A glutamate on a helix of the target, an HNH nuclease domain-containing protein from Pseudomonadota, meets all three binding loops (CDRs) of the starting nanobody. Beside it lies a largely hydrophobic patch.

Target: MQTTQEQKRLLNCTKPNEITGCLVWTRQTSIDGYGRTMVKEPNGEAHLESAHKASYMAFYGDIPPGKVVRQGCGNSLCINPEHLELVVAAKQRA

Starting nanobody: QVQLVESGGGSVQAGGSLRLSCAASGRPSRIIRTAWFRQAPGKERENVAVISRFIPMTYYAESVKGRFTISRDNAKNTVYLQMNSLKPEDTAVYYCAAAVRPSPDRYDERIYDYWGQGTQVTVSS

All structures and binding effects here are computed, and only experiments could confirm them. Numbering is sequential along each chain, making that glutamate target Glu82. Each candidate carries substitutions in the nanobody and is compared with the incumbent, the best design so far.

What happens with leucine in place of Arg33 and phenylalanine in place of Ile55?

Result: A large predicted loss, with no reliable binding pose. In the incumbent, Arg33 in CDR1 forms a salt bridge with target Glu82, and Ile55 in CDR2 rests against target Leu11 and Leu23. Lost charge or added bulk could be responsible.

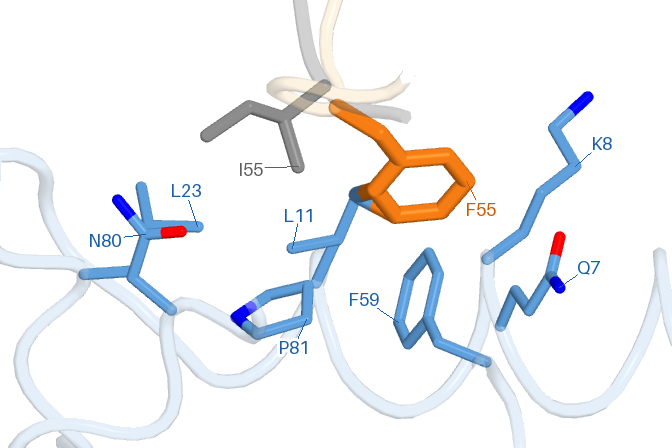
Phenylalanine in place of Ile55 near target Leu11 and Leu23, with the old side chain gray, the new orange and target residues blue. In every panel, a dashed line is a polar contact in that particular model; a bond that most other predictions lack is treated as absent in the text.

What about lysine in place of Ile55 and histidine in place of Met57?

Result: The pair is predicted to be strongly deleterious, and the nanobody cannot be placed confidently. The original CDR2 residues together cover target Leu11, Gly21 and Leu23, a surface probably ill suited to polar replacements.

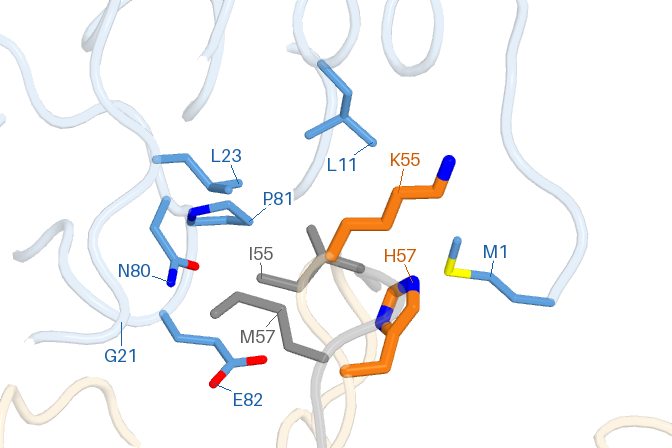
Lysine 55 and histidine 57, overlaid on the earlier pose near target Leu11, Gly21 and Leu23.

How does asparagine fare in place of Ser52?

Result: It is expected to reduce affinity sharply. The CDR2 serine hydrogen-bonds to target Glu82, whereas asparagine yields no dependable pose. Although also polar, its longer amide may not fit.

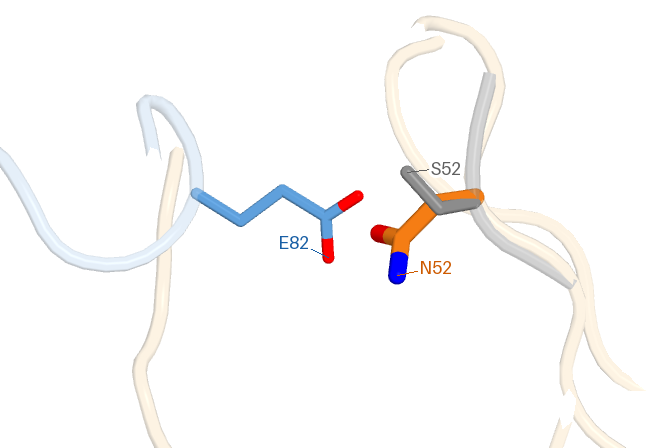
Asparagine in place of Ser52, overlaid on the earlier pose beside target Glu82.

What follows from histidine in place of Ile32 and alanine in place of Ile55?

Result: Much weaker predicted binding, with an uncertain pose. Ile32 in CDR1 only grazes target Tyr60 and Glu82, while alanine would remove most of the side chain meeting the target leucines. The two effects cannot be separated.

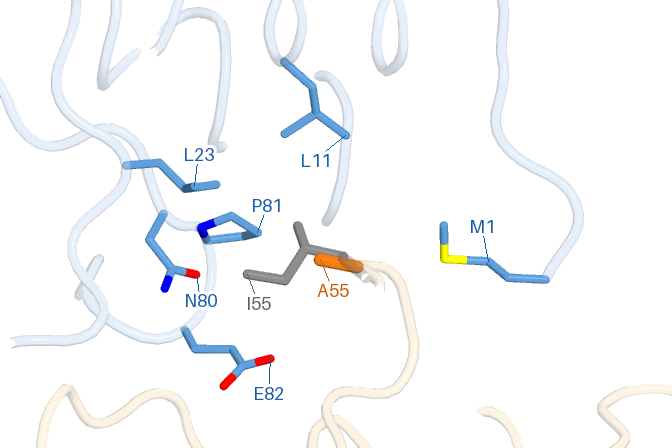
Alanine in place of Ile55, overlaid on the earlier pose near target Leu11 and Leu23.

What about histidine in place of Arg53 and valine in place of Ile55?

Result: A predicted gain, and both substitutions carry forward. Position 53 in CDR2 skims target Glu82 before and after. Valine keeps the contacts with target Leu11 and Leu23 and adds Pro81, so a smaller branched side chain may seat better, though histidine could also contribute.

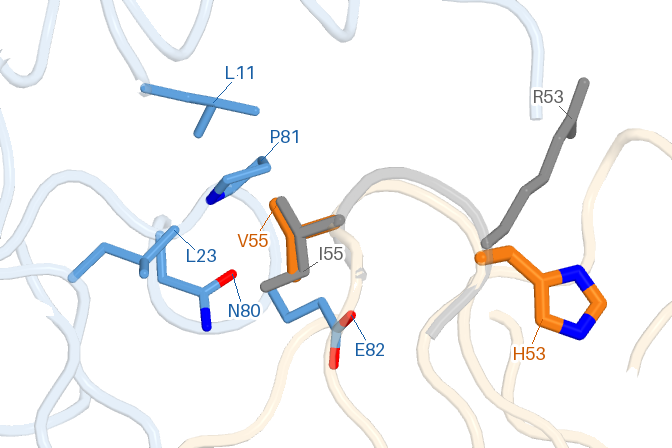
Valine 55 and histidine 53 with target Leu11, Leu23, Pro81 and Glu82.

How do threonine in place of Tyr107 and valine in place of Ile111 fare?

Result: They are predicted to be beneficial and join the incumbent. Neither CDR3 position touches the target consistently, before or after, and binder Arg106 loses its hydrogen bond to the backbone of target Ile19. The contacts do not explain the gain.

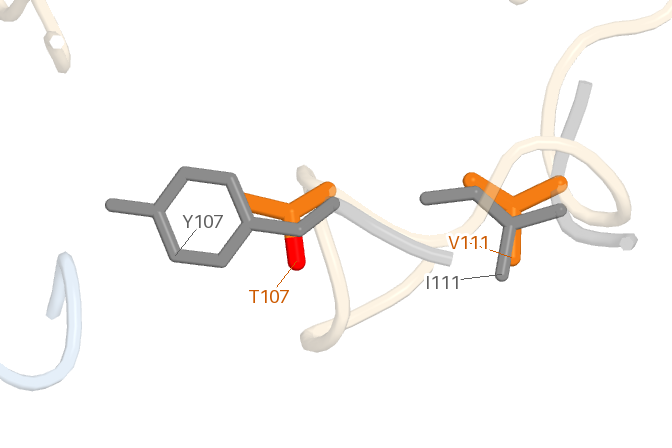
Threonine 107 and valine 111, with no target residue close enough to draw.

What comes of isoleucine in place of Pro104 and tyrosine in place of Arg106?

Result: A steep predicted loss, leaving no trustworthy pose. In the incumbent's CDR3, Pro104 lies against target Gly72, Cys73 and His83, and Arg106 now hydrogen-bonds to the backbone of target Glu18. Losing that bond or proline's rigidity could unsettle the loop.

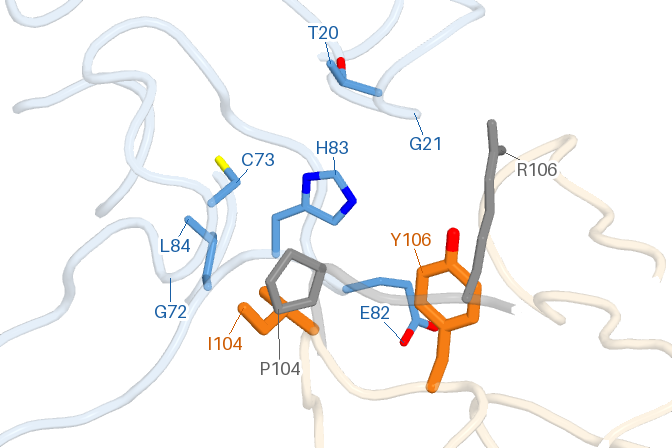
Isoleucine 104 and tyrosine 106 near target Gly21, Gly72, Cys73 and His83.

What does leucine do in place of Phe54?

Result: It is expected to enhance affinity and is kept. Like phenylalanine, this CDR2 leucine contacts target Phe59, Tyr60 and Pro81, and binder Val55 now reaches target Phe59 too. Removing the ring may let the loop settle more snugly.

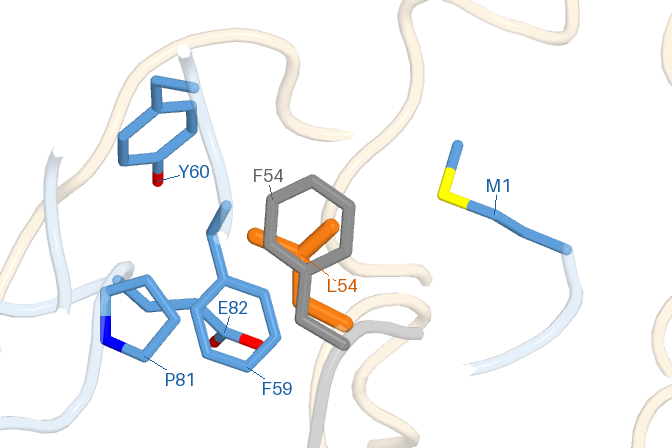
Leucine in place of Phe54 near target Phe59, Tyr60 and Pro81.

What about asparagine in place of Leu54?

Result: The candidate is predicted to bind more weakly. Leucine's packing dwindles to a glancing contact with target Phe59, although binder Met57 picks up target Pro16. Since asparagine is similar in size, its polarity is the likely problem.

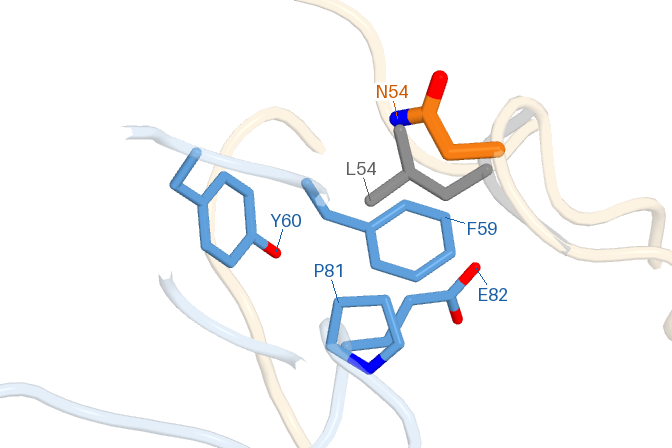
Asparagine in place of Leu54 near target Phe59, Tyr60 and Pro81.

And arginine in place of Leu54?

Result: A predicted loss. Arginine lies against target Phe59 and hydrogen-bonds to its backbone, and binder Met57 again reaches target Pro16. These additions apparently cannot repay the lost packing against target Tyr60 and Pro81.

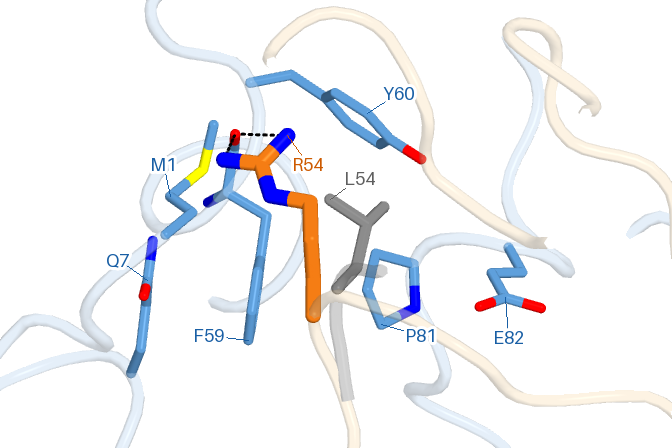
Arginine in place of Leu54 near target Phe59, Tyr60 and Pro81.

What happens with methionine in place of Val55 and phenylalanine in place of Arg106?

Result: Expected affinity falls sharply, and no convincing pose emerges. Methionine may crowd valine's seat among target Leu11, Leu23, Phe59 and Pro81, while a phenyl ring cannot replace arginine's hydrogen bond to target Glu18.

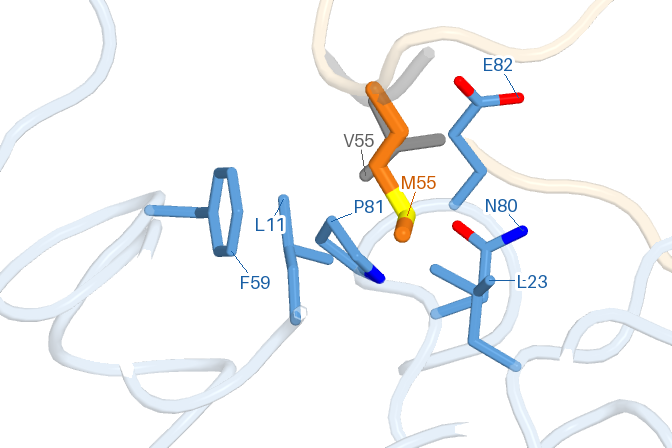
Methionine in place of Val55, overlaid on the earlier pose near target Leu11, Leu23, Phe59 and Pro81.

How do tyrosine in place of Leu54 and arginine in place of Tyr59 fare?

Result: They are predicted to be highly deleterious. Tyr54 contacts target Phe59 and Tyr60 but misses Pro81, and binder Val55 loses target Leu11, suggesting that the ring displaces CDR2. Position 59, in the same loop, also gives up a faint contact with target Glu18.

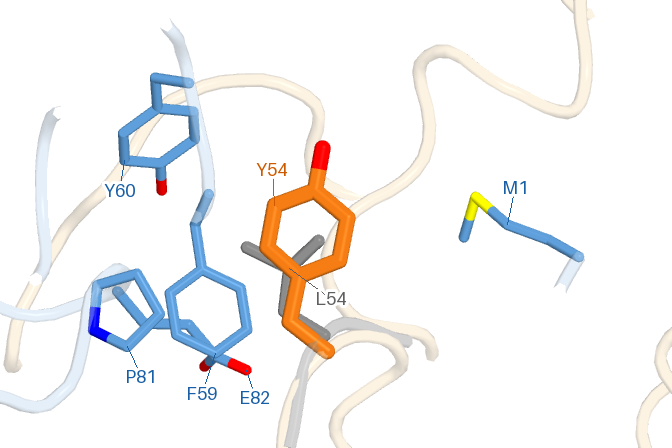
Tyrosine in place of Leu54 near target Phe59, Tyr60 and Pro81.

What about serine in place of Arg33 and phenylalanine in place of Tyr59?

Result: The pair is expected to reduce affinity. Serine offers target Glu82 a hydrogen bond instead of a salt bridge, while position 59 still brushes target Glu18. Binder Arg106 leaves the Glu18 backbone to form a salt bridge with target Glu82, apparently an incomplete compensation.

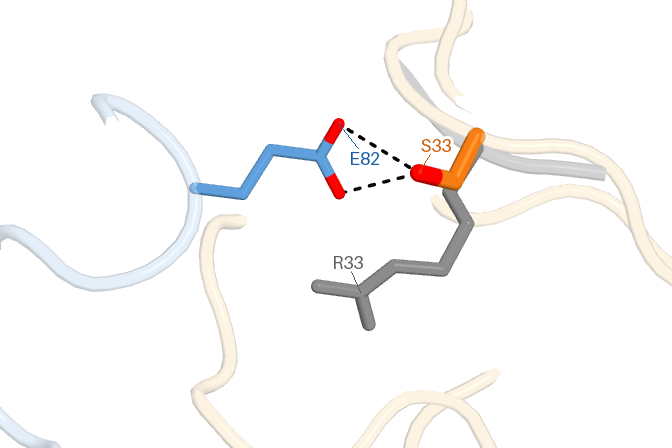
Serine in place of Arg33 beside target Glu82.

What follows from lysine in place of Leu54 and glycine in place of Ser103?

Result: A predicted loss. Of leucine's partners, lysine retains only target Tyr60. Glycine preserves the backbone-to-backbone hydrogen bond with target Glu82, so poorer packing is a plausible cause, though a more flexible CDR3 could matter too.

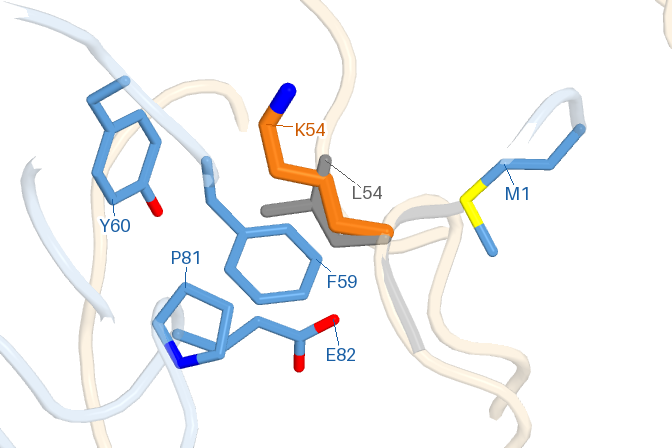
Lysine in place of Leu54 near target Phe59, Tyr60 and Pro81.

What comes of threonine in place of Ser52 and lysine in place of Arg106?

Result: The candidate is predicted to bind far more weakly. Threonine touches target Glu82 without serine's hydrogen bond, and lysine trades the bond to target Glu18 for marginal contact with Thr20 and Gly21. Binder Leu54 also loses target Phe59. Even conservative substitutions can evidently spoil hydrogen-bond geometry.

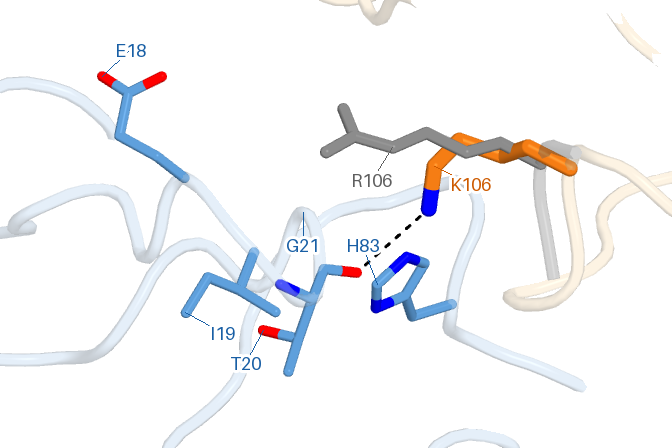
Lysine in place of Arg106 near target Glu18, Thr20 and Gly21.

What about phenylalanine in place of Ser29 and tyrosine in place of Arg106?

Result: A large predicted loss. Position 29 in CDR1 makes no lasting contact either way. Tyrosine rests on target Gly21 without bonding to Glu18, and binder Leu54 loses target Phe59. Replacing arginine is the likelier cause, but it is not tested alone.

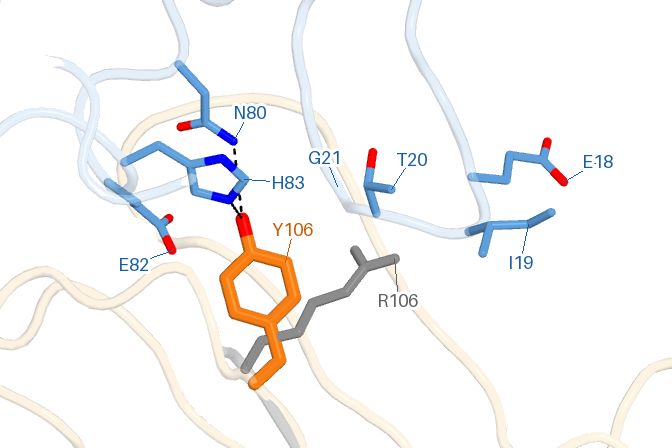
Tyrosine in place of Arg106 near target Glu18 and Gly21.

What happens with lysine in place of Ser52 and leucine in place of Pro56?

Result: The pair is predicted to be severely deleterious, leaving the pose in doubt. Lysine complements the charge of target Glu82 but may be too long for serine's space. Pro56 hardly meets target Leu11, yet may help shape CDR2.

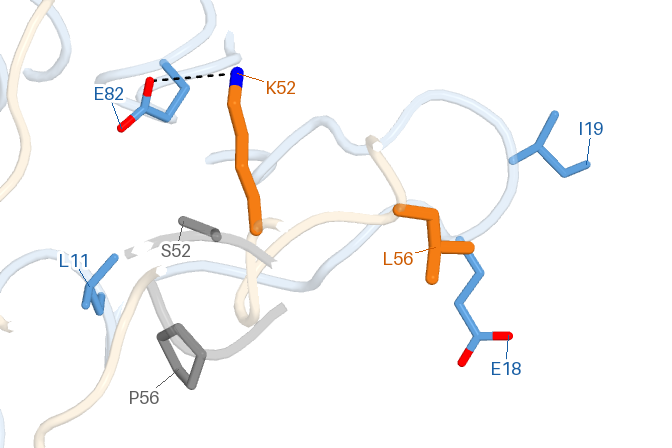
Lysine 52 and leucine 56, overlaid on the earlier pose near target Leu11 and Glu82.

How do glycine in place of Ser52 and phenylalanine in place of Leu54 fare?

Result: Predicted binding weakens. Glycine lacks the hydroxyl that bonds to target Glu82. Phenylalanine keeps leucine's partners, but binder Val55 loses target Phe59 and Pro81. New contacts from Met57 to target Pro16 and from Pro102 to target Leu84 seem insufficient to compensate.

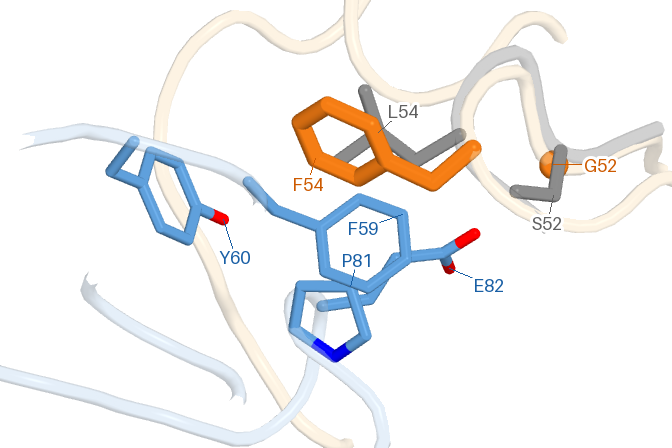
Phenylalanine 54 and glycine 52 near target Phe59, Tyr60, Pro81 and Glu82.

What does leucine do in place of Pro104?

Result: It is predicted to be deleterious. Both residues sit against target Gly72, Cys73 and His83, so the contacts offer no explanation. Proline may help by stiffening CDR3.

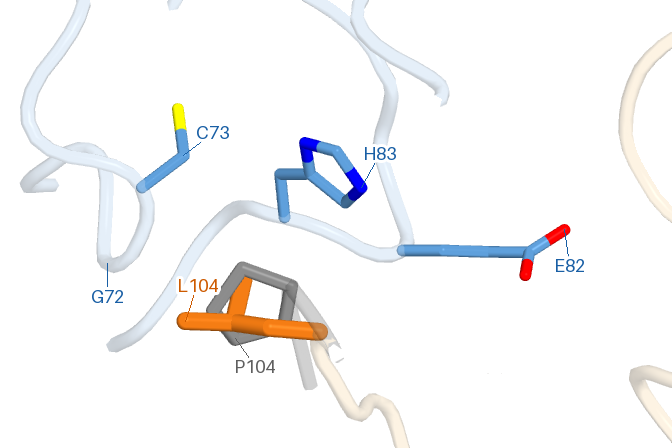
Leucine in place of Pro104 near target Gly72, Cys73 and His83.

The best design overall carries His53, Leu54, Val55, Thr107 and Val111. It has a confidently modelled interface and is predicted to bind much more tightly than the starting nanobody.

Final nanobody: QVQLVESGGGSVQAGGSLRLSCAASGRPSRIIRTAWFRQAPGKERENVAVISHLVPMTYYAESVKGRFTISRDNAKNTVYLQMNSLKPEDTAVYYCAAAVRPSPDRTDERVYDYWGQGTQVTVSS

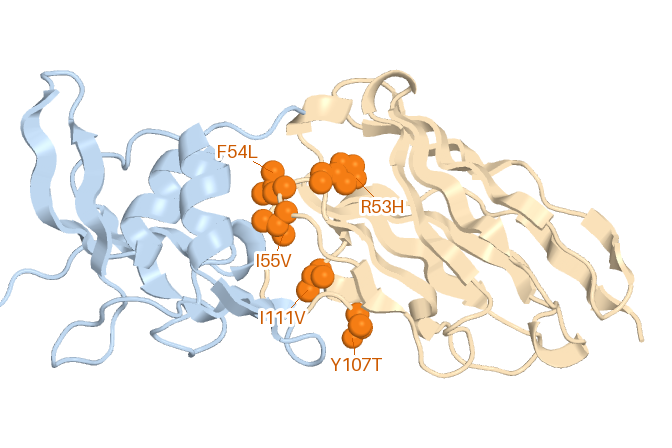
The final complex, with the target pale blue, the binder pale orange and the substituted side chains as orange spheres.

The predictions favor a binder that surrounds target Glu82 with a positive charge from Arg33, a small hydroxyl from Ser52, packing from Pro102 and a backbone hydrogen bond from position 103. On the neighboring patch they favor medium-sized nonpolar side chains: Leu54 against target Phe59, Tyr60 and Pro81, Val55 reaching across to target Leu11 and Leu23, and Met57 over target Gly21 and Leu23. In CDR3 they favor keeping the rigid Pro104 and, on evidence from paired substitutions only, Arg106 with its bond to the backbone of target Glu18. They disfavor polar, charged or aromatic residues at 54 and every tested replacement for Ser52. At 55, again judging from pairs, tiny, long, aromatic or charged side chains appear best avoided.